The binder covered a surface of loops and helix on an acylphosphatase from Oceanospirillaceae, where a tryptophan, a phenylalanine and smaller hydrophobic side chains lay among arginines and glutamates.

Target sequence: MSKLCLHLIISGRVQGVWFRRFTQEHAQLNNVTGWVKNLPDGSVEALLCGDEQNVRHVETWLSKGPELANVADIQAQQQAMDESFTCFEIR

The starting design was a helical minibinder of 82 residues: MSDREYRRAVEAARKEQFEILGLDEDDFRNHERYNRSSGLSGRELLKEALIMAKEGVRVVEDERAKRRLRRLVKRLERELAQ

Computed backbone of the complex, before any changes:
Amino acid sequence: MSKLCLHLIISGRVQGVWFRRFTQEHAQLNNVTGWVKNLPDGSVEALLCGDEQNVRHVETWLSKGPELANVADIQAQQQAMDESFTCFEIR
Amino acid sequence: MSDREYRRAVEAARKEQFEILGLDEDDFRNHERYNRSSGLSGRELLKEALIMAKEGVRVVEDERAKRRLRRLVKRLERELAQ
Repeated sequence: MSKLCLHLIISGRVQGVWFRRFTQEHAQLNNVTGWVKNLPDGSVEALLCGDEQNVRHVETWLSKGPELANVADIQAQQQAMDESFTCFEIR
Repeated sequence: MSDREYRRAVEAARKEQFEILGLDEDDFRNHERYNRSSGLSGRELLKEALIMAKEGVRVVEDERAKRRLRRLVKRLERELAQ
């Protein structure tokens, strides 16, 4: 199983719609670690680390987000694998 | 229900969801900003609260939280039927 650490900037109507809380739930269900936070410009930033299949599964959900979200764009970039995370945090 | 009554129901539903889901002040503040700037009526906002509660039922693993959200869903459906 290959590992992946994926850094995401998610733009659109993505704050105020429980985006971070539901991201955490999906990450936990898929054994993905890392974090998610709101940025001052209204976007959401996330780091997803884990087995590549699970990370890609969470990424696919993030492309739609919660039903009330309107995801306009996702910028994704692979980072060096970081296995120091033990859970998925809301920051 | 009047628009004022719908908006009071939205506030109650939001508070309950915040407690059930353990949402933080950043979520609270951003949701308030969205609601105030949306241009939506109280009834439209209550429909959105229902959507979010239903998604919570699907997503949340904790069975106690899931049961509380299901009760919230039923209450919101009744309020929207009036």

All structures and binding outcomes here came from prediction, and none was measured.

In the starting model, the binder's first two helices and their connecting loop gathered around the target's Q15 to W18 loop and the adjoining R20 and R21. Its third helix lay across target F22 and the P66 to L68 loop. Each mutant was made from the best design so far and compared with it.

V59H replaced a valine in the binder's third helix that rested against target F22 and E25. Applied to this binder, it yielded a looser predicted binder of the target. The mutant could not be placed with confidence, but a larger, more polar ring may have fitted poorly where the compact valine had sat.

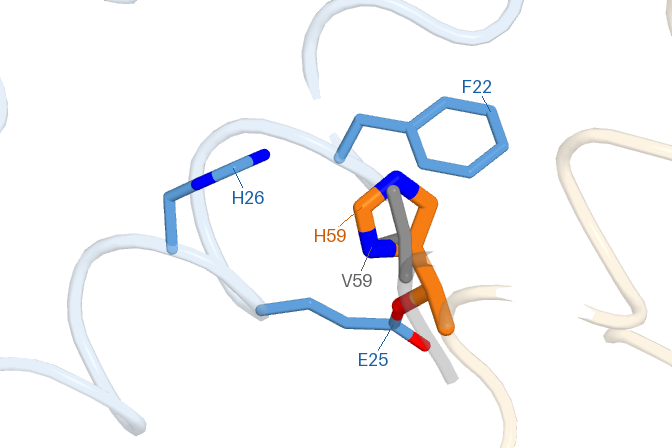
V59H beside target F22, E25 and H26, with the old side chain gray, the new one orange and target residues blue. These views use one predicted model apiece and draw its polar contacts as dashes; the description keeps to bonds found in a majority of the models.

D27V removed an aspartate in the binder's second helix that formed a salt bridge with target R20. The predicted result was a large regression from the best design so far. No reliable pose emerged. Valine cannot pair with arginine's charge, so the missing bridge was a likely cause.

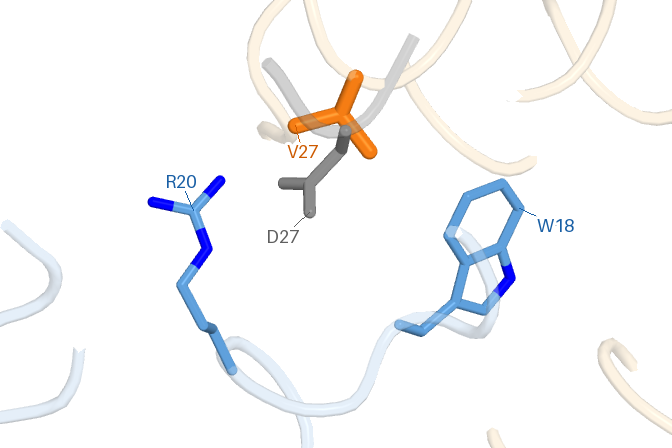
D27V laid onto the earlier design's pose, with target W18 and R20.

Y34R changed a second-helix tyrosine that lay against target R13. With this mutation, predicted binding got worse. The new contacts were uncertain, though the swap plausibly traded a useful aromatic surface for repulsion between two arginines.

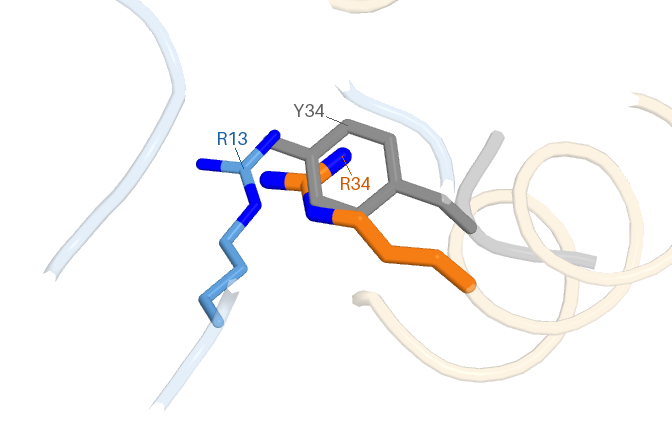
Y34R shown with target R13.

M52S shortened a third-helix methionine that touched target V17, W18, F22 and L68. It was predicted to leave the binder holding the target less tightly. The model gave no dependable arrangement, but serine was presumably too small and polar to fill this hydrophobic space.

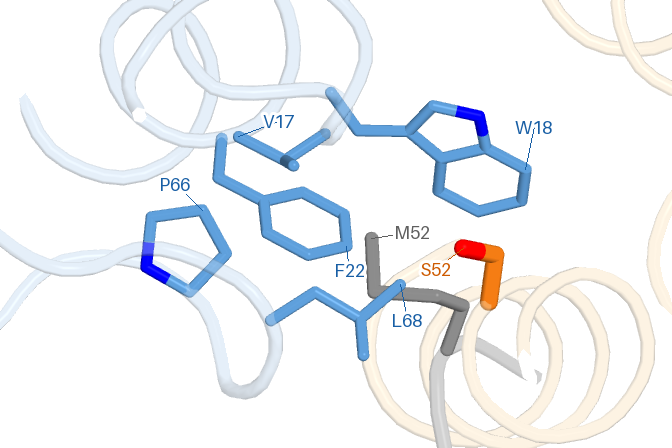
M52S among target V17, W18, F22, P66 and L68.

D27E added one methylene to the binder aspartate that paired with target R20, keeping its charge. In comparison to the best design so far, the mutant showed a loss of predicted affinity. Its pose was unresolved. Since the loss was smaller than with valine, the charge probably helped, while aspartate's shorter reach mattered too.

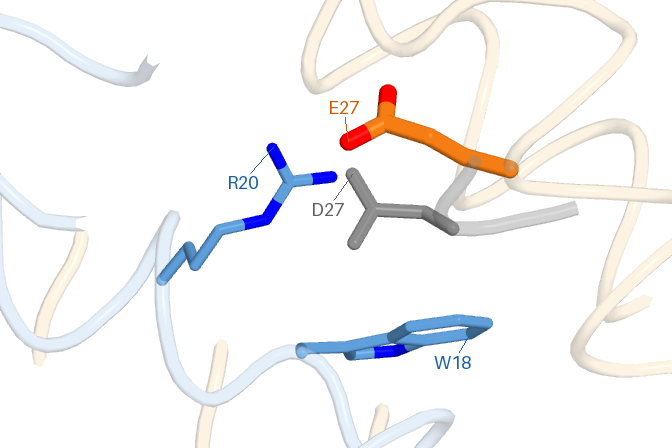
D27E superimposed on the earlier design's pose, with target W18 and R20.

V73I enlarged a valine in the binder's fourth helix that had no consistent contact with the target. As a result, computed affinity decreased. The isoleucine made no lasting contact either. Elsewhere, binder D26 lost its salt bridge to target R20 and its hydrogen bond to N38, and binder Q17 leaned on target W18 instead of hydrogen bonding to it. The contacts did not explain how the effect travelled that far.

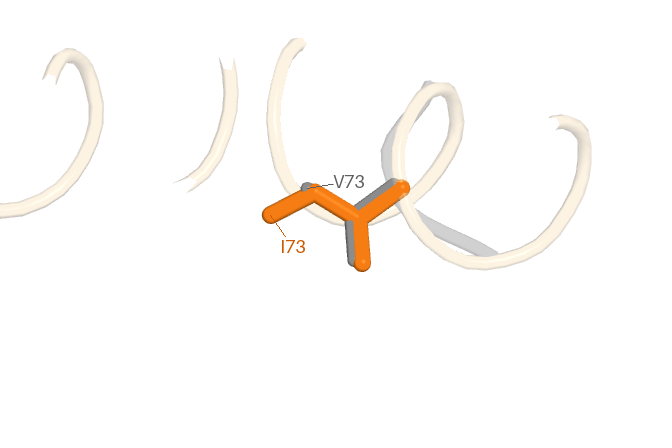
V73I with the old binder laid onto the new pose and no target residue near enough to draw.

F18V removed an aromatic ring in the binder's first helix that sat against target W18. It yielded a binder predicted to be about equivalent to the best design so far. Valine only grazed the tryptophan, suggesting that this ring contact contributed little. The mutation was not kept.

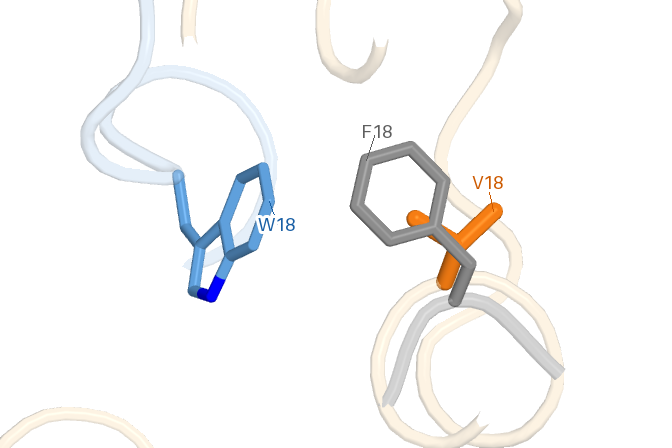
Binder mutation F18V beside target W18.

Y34D put an acid in place of the binder tyrosine that rested on target R13. The prediction was a regression, and the starting design remained the best so far. There was no trustworthy pose to inspect. With both a positive and a negative replacement faring worse, the tyrosine's broad ring seemed more useful here than charge.

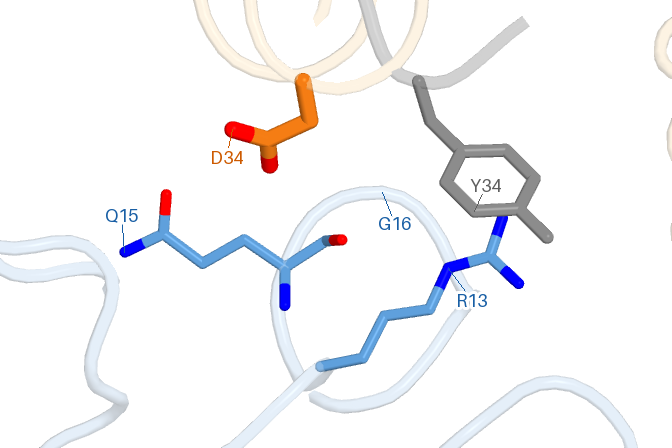
Y34D with target R13, Q15 and G16.

V60I added a methyl group to a valine in the loop after the binder's third helix, where it only brushed target E25. Here predicted binding got better, and V60I was carried forward. Isoleucine settled against target F22 and E25. Binder R58 also gained a salt bridge to target E67, and binder E61 a backbone hydrogen bond to target E25. The extra reach probably filled a gap and helped seat the loop on the target helix.

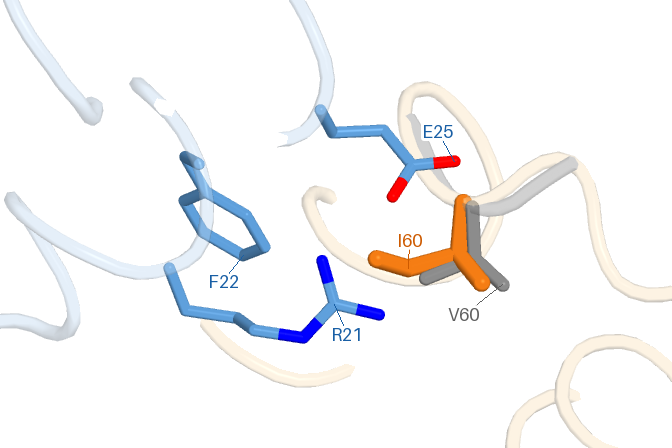
V60I beside target R21, F22 and E25.

H31I replaced a second-helix histidine that touched target G16 and W18 and hydrogen bonded to the G16 backbone. By prediction, it left the binder holding the target far less tightly. Isoleucine still touched both residues but could not make the hydrogen bond, the likeliest reason for the drop. Binder Q17 also exchanged its hydrogen bond to target W18 for simple packing, and binder N30 stopped resting on target Q15. A new salt bridge from binder E48 to target R13 did not compensate.

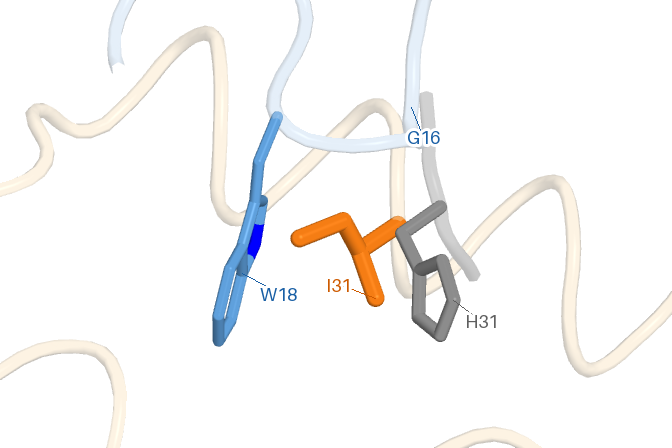
H31I with target G16 and W18.

E61R reversed the charge of a binder loop residue that touched target L29 and made a backbone hydrogen bond to target E25, with the two acids close together. Compared with the best design so far, the mutant showed a gain in predicted affinity, and E61R joined V60I. Arginine kept both contacts and also lay along target E25, although binder D26 lost its bridge to target R20 in this model. Relief of the repulsion between the glutamates probably accounted for the gain.

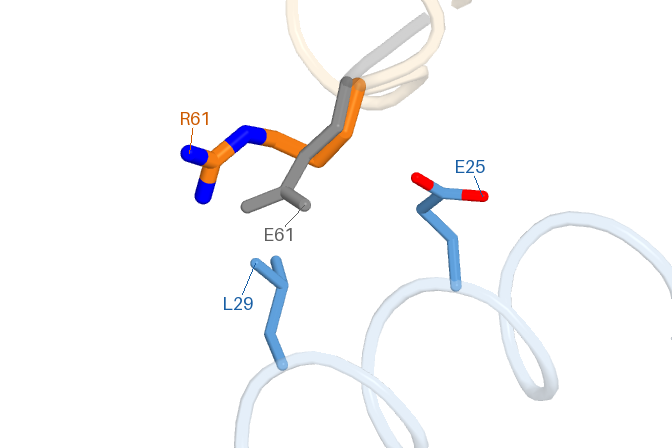
E61R beside target E25 and L29.

V59A trimmed the third-helix valine that contacted target F22 and E25. As a result, modelled affinity decreased sharply. Alanine reached only F22. Binder R61 lost its backbone hydrogen bond to target E25, binder Q17 its hydrogen bond to target W18, and binder H31 its packing against target G16. Together with V59H, this suggested a snug site, for which alanine was too small and histidine too large or polar.

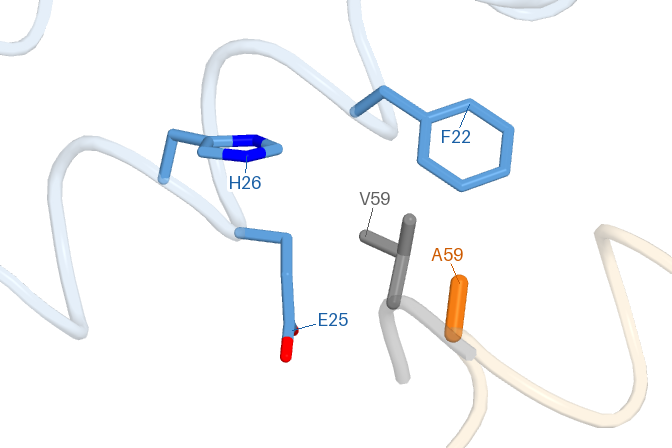
V59A with target F22, E25 and H26.

M52L introduced a branched side chain at the binder methionine, which by then touched target V17, W18 and L68. It yielded a tighter predicted binder and was kept alongside V60I and E61R. Leucine touched the same residues, so the contacts alone did not explain the gain. Unlike serine, it preserved the hydrophobic bulk, and it may have filled the space with less flexibility than methionine.

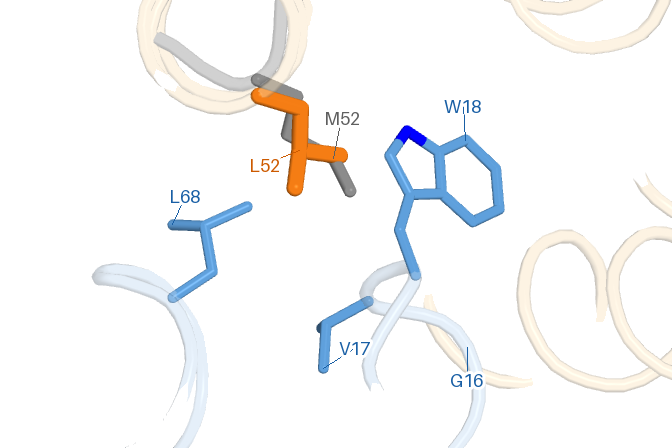
M52L among target G16, V17, W18 and L68.

H31Q substituted an amide for the binder histidine that lay against target G16 and W18 and bonded to the G16 backbone. The computed outcome was a large regression from the best design so far. Glutamine scarcely reached either residue, and binder F18 came away from target W18. New contacts arose elsewhere, from binder L21, E48 and I60 to target W18, R13 and R21 respectively. Neither isoleucine nor glutamine reproduced the backbone hydrogen bond, which suggested that histidine's ring was suited to bonding and packing at once.

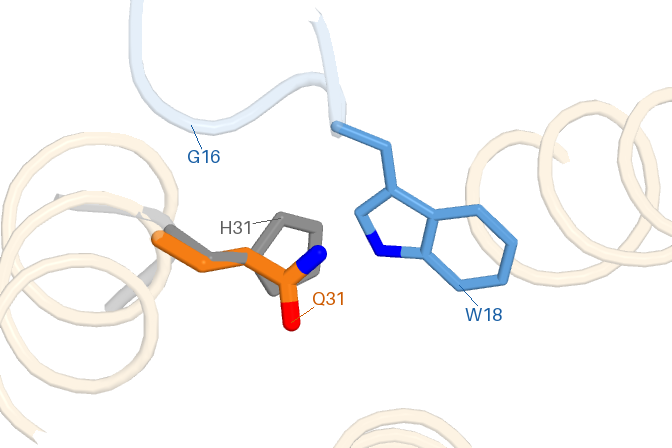
H31Q beside target G16 and W18.

Q17A cut back a first-helix glutamine that hydrogen bonded to target W18. When it came to this mutant, predicted binding got worse. Alanine touched the tryptophan without bonding to it. Binder F18 and H31 lost their packing on that ring, and binder D26 its hydrogen bond to target N38, while binder L21 and I60 gained contact with target W18 and R21 respectively. The glutamine's bond may have helped align the binder around the tryptophan.

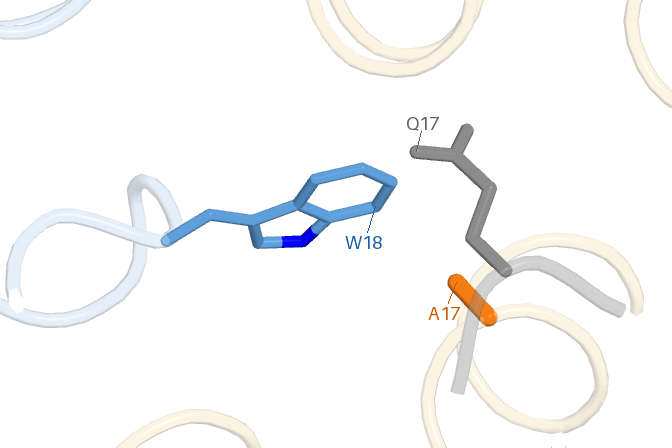
Q17A shown with target W18.

N30G removed a second-helix side chain that both touched and hydrogen bonded to target Q15. It was expected to leave the binder holding the target less tightly. Glycine made only a glancing contact with target G16, although binder R33 picked up a hydrogen bond to target Q15. The lost packing, along with glycine's tendency to destabilize helices, probably outweighed that replacement bond.

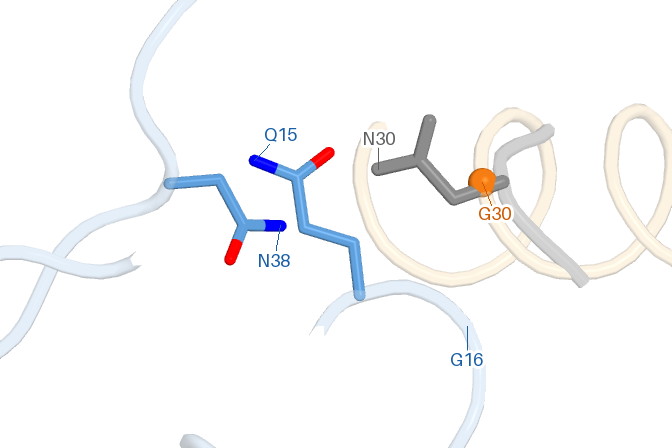
N30G with target Q15, G16 and N38.

The best design overall carried M52L/V60I/E61R. It had a confidently modelled interface and was predicted to bind far better than the start.

Final sequence: MSDREYRRAVEAARKEQFEILGLDEDDFRNHERYNRSSGLSGRELLKEALILAKEGVRVIRDERAKRRLRRLVKRLERELAQ

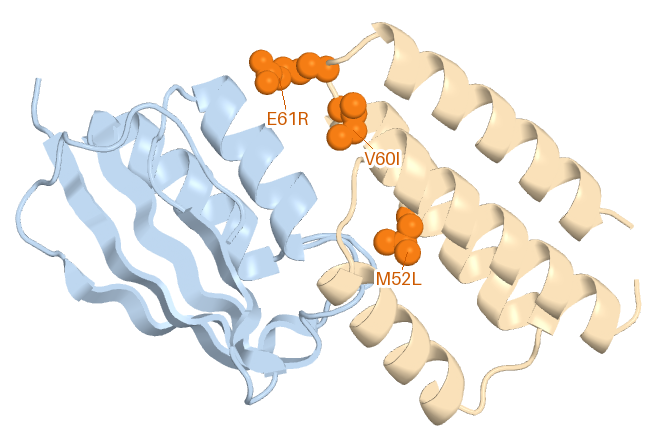
The final complex, with the target pale blue, the binder pale orange and side chains that differ from the start as orange spheres.

Against this target, the predictions favored closely fitted aliphatic side chains on the hydrophobic surface: leucine at binder position 52 against target V17, W18 and L68, and valine at 59 and isoleucine at 60 against target F22 and E25. They preferred arginine to glutamate at binder position 61, where in the final model it formed a salt bridge with target E25 and a hydrogen bond to Q28.

Around the target's tryptophan loop, they favored precise polar partners: binder H31 for the target G16 backbone, binder D27 for target R20, binder Q17 for target W18 and binder N30 for target Q15. Tyrosine at binder position 34 suited target R13 better than either charge tried, whereas binder position 18 tolerated valine. The changes to avoid most, by these predictions, were replacing binder H31, removing the charge of binder D27 and shrinking binder V59, followed by changes such as putting polar side chains at binder positions 52 and 59.